The surface this binder covered on its target, a HEPN domain-containing protein from Paenibacillus, was a mostly helical face, with leucines and aromatic rings set among charged and polar side chains. The binder was an 81-residue minibinder that lay against it with two helices.

Target sequence: MKSMVASETDPNANPPFQKEADYSYHDTMILCTISSQEYMNLSLHFLDKNLLHVSLLLCNRALESMLNALYIKKERRRPTSNIVLDDILRMFSKHSGLNVESLIFIQTISYLSHESSLISKIQPTYLMNLIKRADALLLQIASQLELHYKTYHSVFEK

Starting binder: SNEGLTPKQAKEKRAAGVLALQEEFKLQPEDAEEAALQLVRDIIGSKKKQEEALKEVRKQFKKMLKSQKKKQDAYLDEVRQ

Predicted starting complex, target first:
């Protein structure tokens, strides 16, 4: 039932989608988790192709996308500021639901993804273990988001 | 925490974070592809292997973009009904 009423052409009306601000935060969380899933799928693909630098870049992008969703949930707003990971760790340490080991791991992945000279020395099996650990962490964070939409599945399980 | 920052330092961090978010949303997915292509150019010295990797990056990002858009559109269609 598509409406053909004149209200579609009323320039003075505030349309009902003004309430999309609330849906926008939840929608943004969902879209972030979808992006996280896609980046992790691609990270594993390039690990299999022995393109380790690309794989790690994508793994970091997957983590960042999921952390944006967690930030939105915890702060009930979009992530603020050009926060380096250290600032995120400080802001989340008391209320994130993530333990210190997980926060250090996230920082480690971010650091490795920016240090190209170190990546060239990483063994493929070590990177596979990092990606498995990242996948498990993404599952954990997605669970904490308590979204009613199924958003993340392990790239190592069906 | 704000306890370790002056009001000016806290404001500067918030402003910088907004810019990072805008860049992240702009970076995904087109900017992620360009970053991956640049990594291939910077790291792979063999001309033949480099061209093969560049081709693979472009192919896989094209597939990922289709998959991501399909999933995002499906979600947004469900929510808007």
């Amino acid at each position: 039932m598509k409406s053909m009423v004149a209200s579609e052409t009323d320039p003075n009306a505030n349309p009902p989608f003004q309430k999309e601000a609330d849906y926008s935060y939840h929608d943004t969380m969902i879209l972030c988790t979808i992006s996280s899933q896609e980046y992790m799928n691609l990270s594993l693909h390039f690990l299999d192709k022995n393109l380790l630098h690309v794989s790690l870049l994508l793994c970091n992008r997957a983590l960042e996308s999921m952390l944006n969703a967690l930030y939105i949930k915890k702060e009930r707003r979009r992530p603020t500021s050009n926060i380096v990971l250290d600032d995120i760790l400080r802001m989340f340490s008391k209320h994130s639901g993530l333990n210190v080991e997980s926060l250090i791991f996230i920082q480690t992945i971010s650091y490795l993804s920016h240090e190209s000279s170190l990546i060239s020395k990483i063994q493929p099996t070590y990177l596979m273990n990092l990606i498995k650990r990242a996948d498990a962490l993404l599952l954990q964070i997605a669970s904490q988001l308590e979204l009613h939409y199924k958003t993340y599945h392990s790239v190592f399980e069906k | 925490s704000n306890e370790g920052l002056t009001p000016k330092q806290a404001k500067e961090k918030r402003a910088a974070g907004v810019l990072a978010l805008q860049e992240e949303f702009k970076l995904q997915p087109e900017d992620a592809e360009e970053a991956a292509l640049q990594l291939v150019r910077d790291i792979i010295g063999s001309k033949k292997k480099q061209e093969e990797a560049l081709k693979e990056v472009r192919k896989q990002f094209k597939k990922m973009l289709k998959s991501q858009k399909k999933k995002q559109d499906a979600y947004l269609d469900e929510v808007r009904q």

Every structure and binding effect described here was predicted by computation, not measured. Each mutant was built on and compared with the baseline, meaning the best design up to that point, initially the starting binder.

## Mutant 1: A32M+Y75D

A32M+Y75D was predicted to bind far worse and was dropped. In the baseline, binder Ala32 rested against target Tyr39, while binder Tyr75 hydrogen-bonded to target Asp27 and lay against Ile30 and Tyr149. The mutant could not be placed reliably, so its contacts were unknown. Swapping the ring for a carboxylate beside target Asp27 looked costly, but methionine could also have crowded Tyr39.

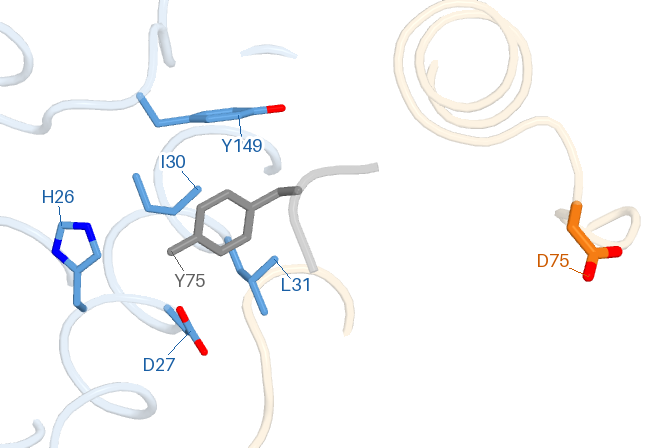
Y75D laid onto the earlier pose near target His26, Asp27, Ile30 and Tyr149, with the old side chain gray, the new one orange and target residues blue. Dashes in these pictures mark polar contacts in a single prediction; a bond that most other predictions lack is treated as absent in the text.

## Mutant 2: V40Y

Predicted affinity fell sharply with V40Y. Val40, on the binder's first helix, had only grazed target Val54, and the tyrosine version gave no trustworthy arrangement of the complex. A plausible reading was that the ring did not fit: light contact need not mean spare room.

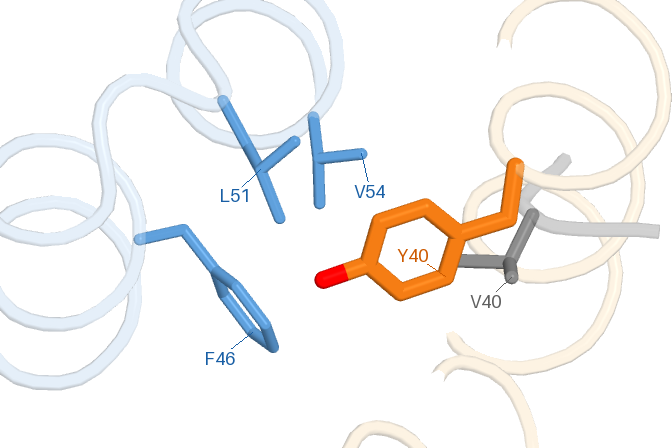
V40Y beside target Phe46, Leu51 and Val54.

## Mutant 3: A32D+E56T

The pair A32D+E56T was predicted to be neutral and was not kept. Binder Asp32 still touched target Tyr39, adding a hydrogen bond to it and a salt bridge to Arg61. The binder shifted, and its Glu24 paired with target Arg78. Meanwhile, binder Glu56 had hydrogen-bonded to target His45 and leaned on Phe46, whereas the shorter threonine only brushed Phe46. Gains and losses may have cancelled.

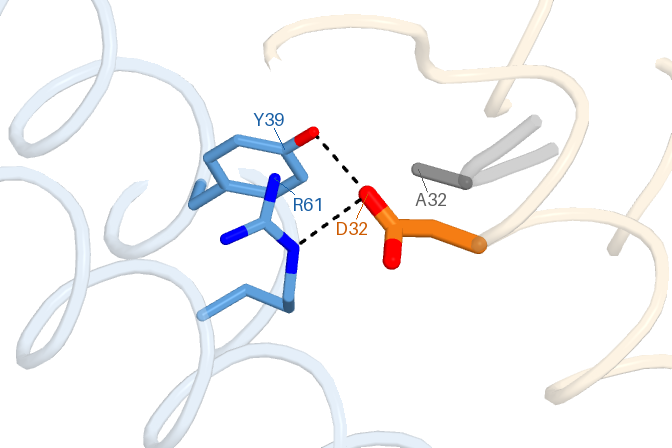
A32D with target Tyr39 and Arg61.

## Mutant 4: E56M+Y75V

E56M+Y75V was predicted to be strongly deleterious. No dependable model of the complex emerged, leaving only the old contacts to reason from. Methionine was a poor substitute for binder Glu56 as a hydrogen-bond partner of target His45, and valine lacked both the hydroxyl and the reach of binder Tyr75. Two heavy losses now involved Tyr75, which suggested that it mattered, although each included another mutation.

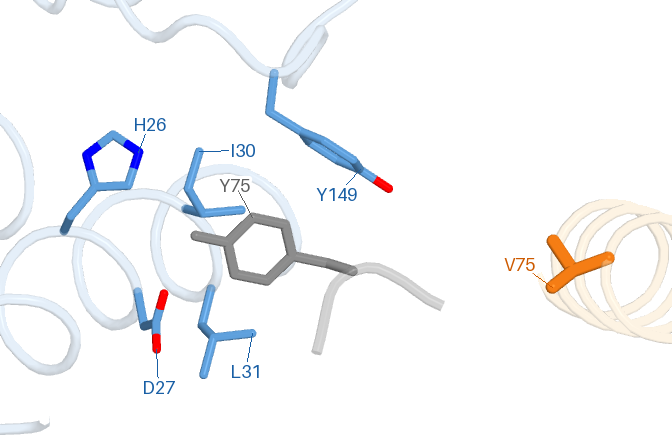
Y75V superimposed on the earlier pose, among target His26, Asp27, Ile30, Leu31 and Tyr149.

## Mutant 5: I43N

With I43N, predicted affinity rose, and this mutant became the baseline. Ile43, on the binder's first helix, had simply rested against target His53. Asparagine kept that contact and added a hydrogen bond, so an amide may have suited the polar imidazole better than a hydrocarbon did.

The binder also settled differently. Its Val18 met target Asp27, its Leu27 met target Cys32, and its Phe25 made a backbone hydrogen bond to target Asn68, while binder Gln68 lost its packing against target Glu38. Some of the benefit could have come from this rearrangement.

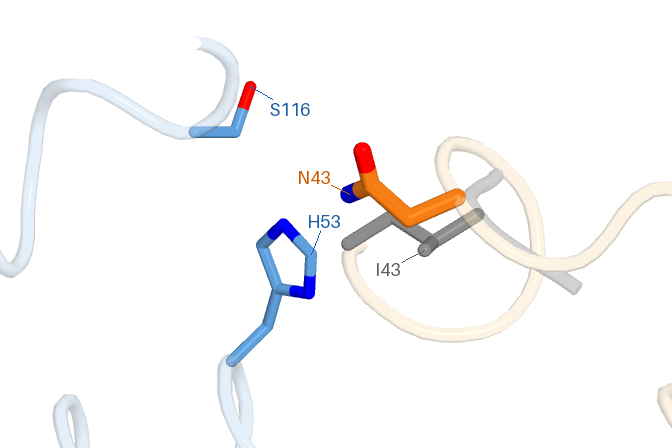
I43N near target His53 and Ser116.

## Mutant 6: N2Y

N2Y left predicted affinity about where it was. Binder position 2 sat in a loop, where neither asparagine nor tyrosine made lasting contact with the target, so the ring apparently had nothing to contribute. Binder Val18 lost touch with target Asp27 at no evident cost.

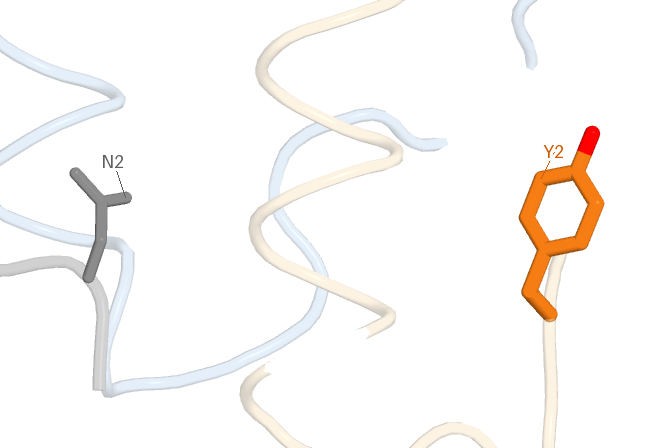
N2Y with the old binder laid onto the new pose and no target residue close enough to draw.

## Mutant 7: S67N

The S67N mutant was predicted to bind about as well as the baseline. Ser67, on the binder's second helix, had hydrogen-bonded to target Glu38, which asparagine hardly touched. That bond seemed to be worth little, as is common when water can stand in for a partner.

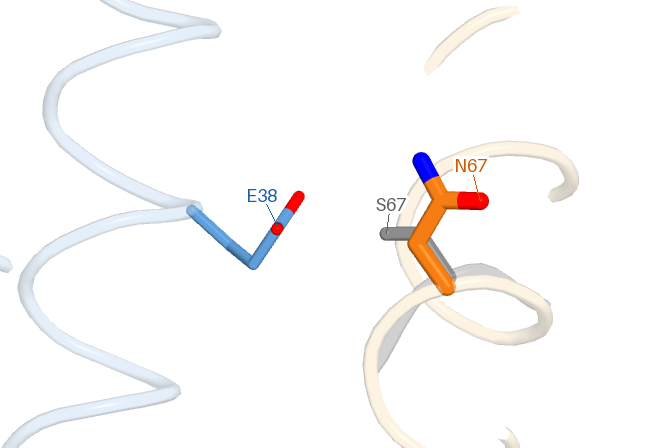
S67N next to target Glu38.

## Mutant 8: M64V+K71M

Predicted affinity fell with M64V+K71M. Binder Met64 had spanned target Glu38, Tyr39 and Leu42, but the short, branched valine reached only Leu42. At binder position 71, methionine preserved lysine's contact with target Ile34 and gave up its salt bridge to Glu38. Lost packing, lost charge pairing or both could have been responsible.

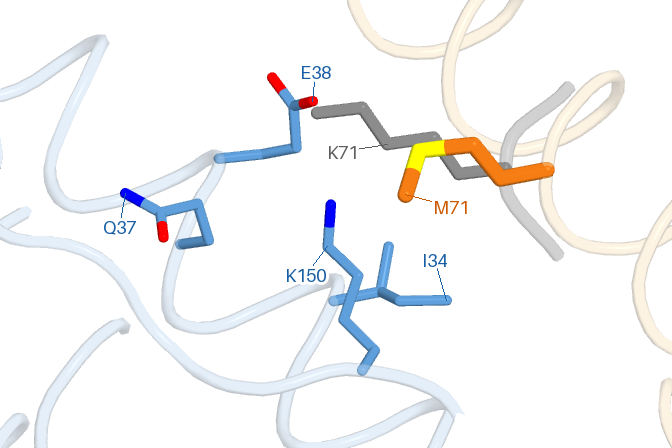
K71M with target Ile34, Gln37, Glu38 and Lys150.

## Mutant 9: N2D

N2D was predicted to be neutral. Like asparagine and tyrosine before it, aspartate in this binder loop found no stable partner on the target, consistent with a position outside the interface.

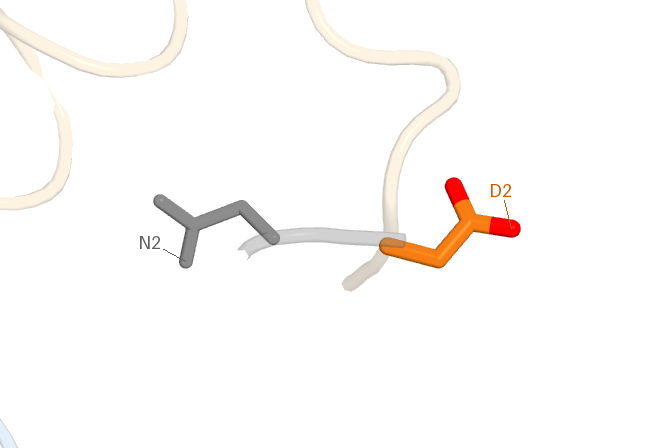
N2D with the old binder overlaid on the new pose, too far from the target for any of its residues to be drawn.

## Mutant 10: R14Q

R14Q made no appreciable difference to predicted affinity, so arginine stayed. On the binder's first helix, Arg14 had lain against target Tyr23 and formed a salt bridge with Asp27. Glutamine lost the bridge but kept the Tyr23 contact and added a hydrogen bond there, possibly an even trade.

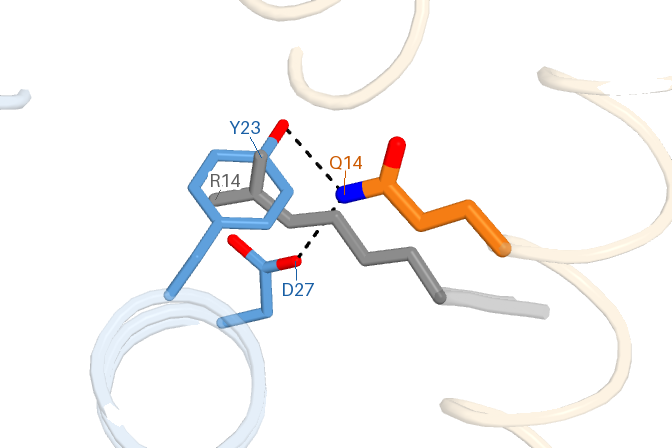
R14Q alongside target Tyr23 and Asp27.

## Mutant 11: A53L+Q60L

The A53L+Q60L mutant was predicted to bind much worse and was set aside. Both second-helix positions kept their target partners: Leu51 for binder residue 53, and Leu42, His45 and Phe46 for residue 60. Between them, binder Glu56 left target His45 and Phe46 for a salt bridge with Lys49. Binder Leu39 gained contact with target Val54, and binder Phe25 lost its backbone bond to target Asn68.

These contacts did not clearly explain so large a drop. Leucine may have been too bulky for the alanine's site, but the pair could not establish that.

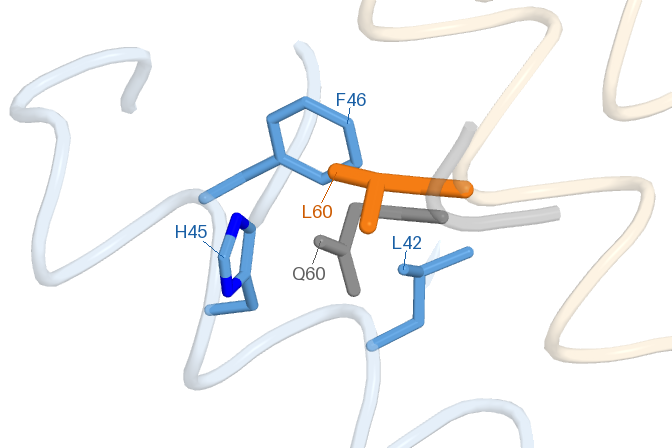
Q60L facing target Leu42, His45 and Phe46.

## Mutant 12: M64E

M64E sent predicted affinity steeply down. Where binder Met64 had covered target Glu38, Tyr39 and Leu42, glutamate packed only against Leu42 and brought its negative charge close to Glu38. The binder moved, its Glu56 leaving target Phe46 and its Ser67 losing the bond to target Glu38. This single mutation tied the loss to position 64, probably through repulsion combined with poorer packing.

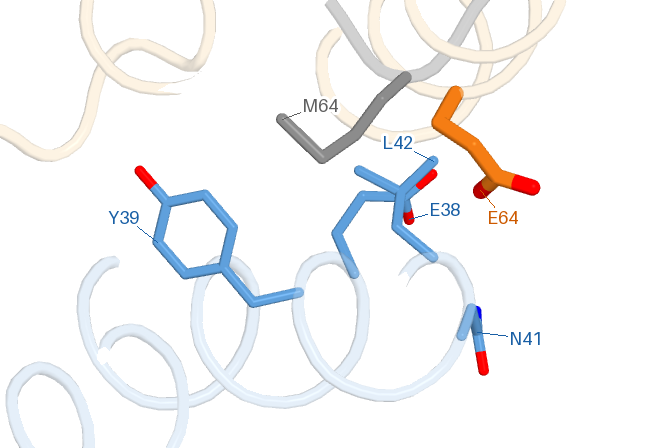
M64E among target Glu38, Tyr39, Asn41 and Leu42.

## Mutant 13: S67V

Predicted binding was essentially unchanged by S67V. Valine replaced the serine's hydrogen bond to target Glu38 with simple packing. Binder Gln68 also regained contact with Glu38, while binder Phe25 lost its backbone bond to target Asn68. Together with S67N, this argued that the serine's hydrogen bond was dispensable.

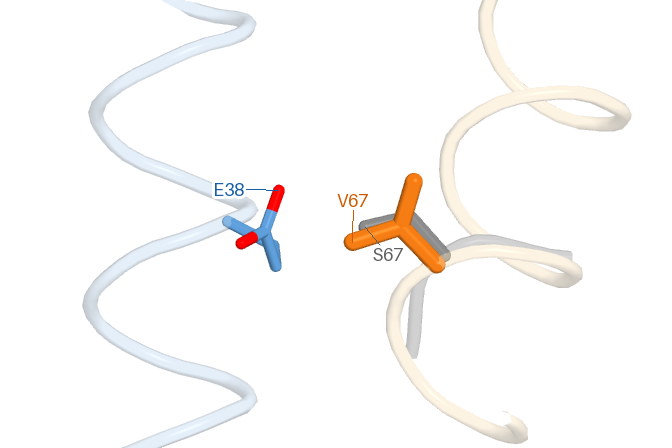
S67V beside target Glu38.

## Mutant 14: L27H+Q60L

L27H+Q60L was predicted to be beneficial, and both mutations joined I43N in the baseline. Binder Leu27 had touched target Cys32, whereas histidine made no persistent contact. Binder Phe25 moved from target Asn68 and Ile72 onto Leu31 and Cys32, and binder Leu21 reached target Asp27. At binder position 60, glutamine had contacted target Leu42, His45 and Phe46, while leucine lay against Phe46 alone.

The gain might have come from matching leucine to an aromatic ring, from repacking the first helix, or from both. Since Q60L also appeared in mutant 11, suspicion for that loss shifted toward A53L, though none of these mutations was tested alone.

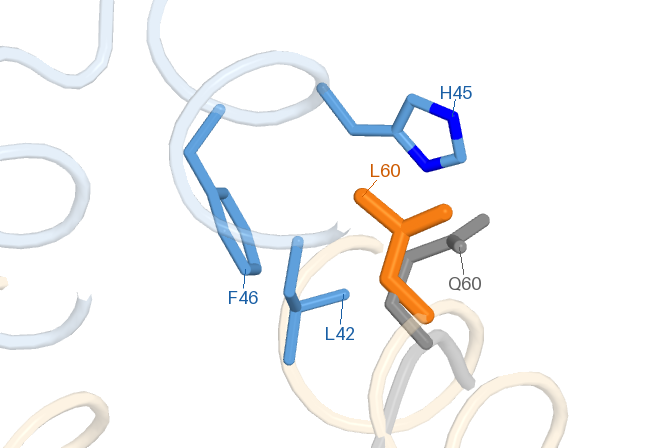
Q60L with target Leu42, His45 and Phe46.

## Mutant 15: F25A+Q68M

A large fall in predicted affinity followed F25A+Q68M. Trimming binder Phe25 to alanine removed its contacts with target Leu31 and Cys32. Binder Met68 lay against target Ser35, Glu38 and Tyr39, but lacked glutamine's hydrogen bond to Ser35. As the binder shifted, its Leu60 gained target Leu42 and its Gln72 gained target Leu31, while its Arg14 and Val18 came away from target Asp27. New contacts on the second helix apparently did not make up for the losses, and either mutation could have been the cause.

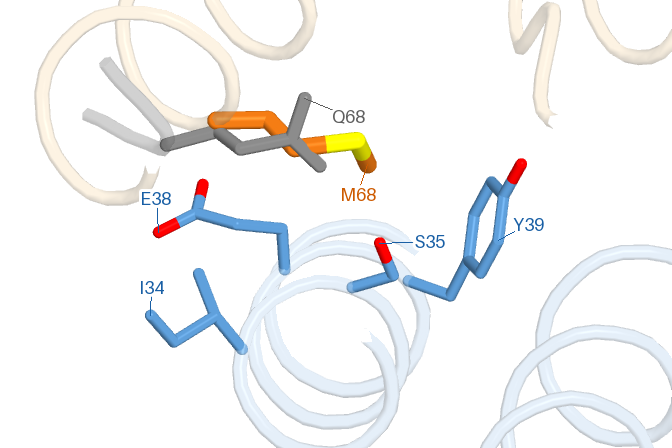
Q68M near target Ile34, Ser35, Glu38 and Tyr39.

## Mutant 16: P29L

P29L was predicted to be neutral and was not carried forward. Proline and leucine at this first-helix position both just skimmed target Tyr39. Binder Phe25 picked up target Ser35, while binder Asp31 lost its salt bridge to target Arg61, binder Gln68 its bond to target Ser35, and binder Gln72 its contact with target Ile34. None of these seemed decisive here.

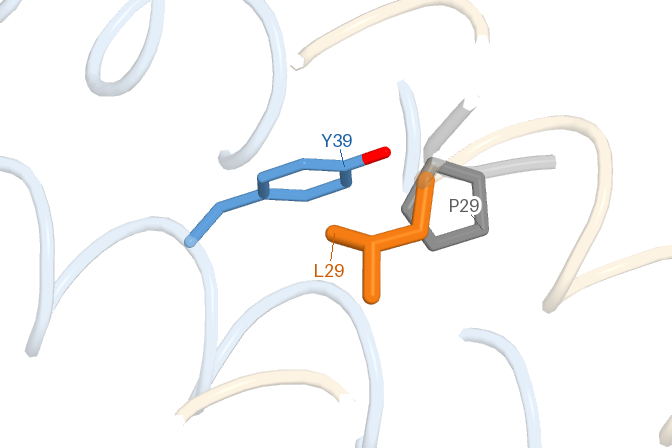
P29L next to target Tyr39.

## The best design and what the predictions favored

The best design carried L27H+I43N+Q60L and was predicted to bind far better than the starting binder, with a confidently modelled interface.

Final sequence: SNEGLTPKQAKEKRAAGVLALQEEFKHQPEDAEEAALQLVRDNIGSKKKQEEALKEVRKLFKKMLKSQKKKQDAYLDEVRQ

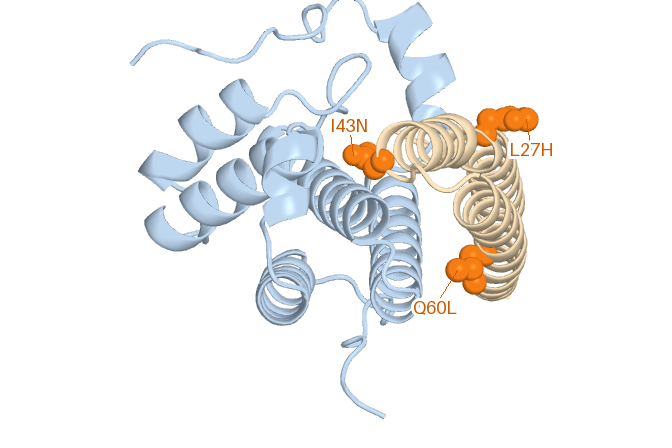
The whole final complex, with the target pale blue, the binder pale orange and the side chains changed by L27H+I43N+Q60L as orange spheres.

The predictions favored a nonpolar center. Binder Val57, Leu60 and Phe61 gathered around target Phe46, and binder Ala35, Ala36 and Leu39 covered target Val54 and Leu57, though of these only position 60 was varied. The clearest single-site evidence was for binder Met64, whose long, uncharged side chain spanned target Glu38, Tyr39 and Leu42. Paired mutations suggested keeping aromatic rings at binder Phe25, against target Leu31 and Cys32, and at binder Tyr75, against target Asp27, Ile30 and Tyr149.

Around that center, the favored design used polar partners. Asparagine was preferred to isoleucine at binder position 43, facing target His53, although its hydrogen bond was absent from the final model. Binder Lys71 paired with target Glu38 and may have been worth its charge. Binder His27 and Leu60 were favored as a pair, while positions 2, 14, 29 and 67 tolerated the substitutions tried.

The predictions argued against a negative charge at binder position 64 and a bulky ring at position 40, and, less certainly, against enlarging Ala53 or removing the rings of Phe25 and Tyr75.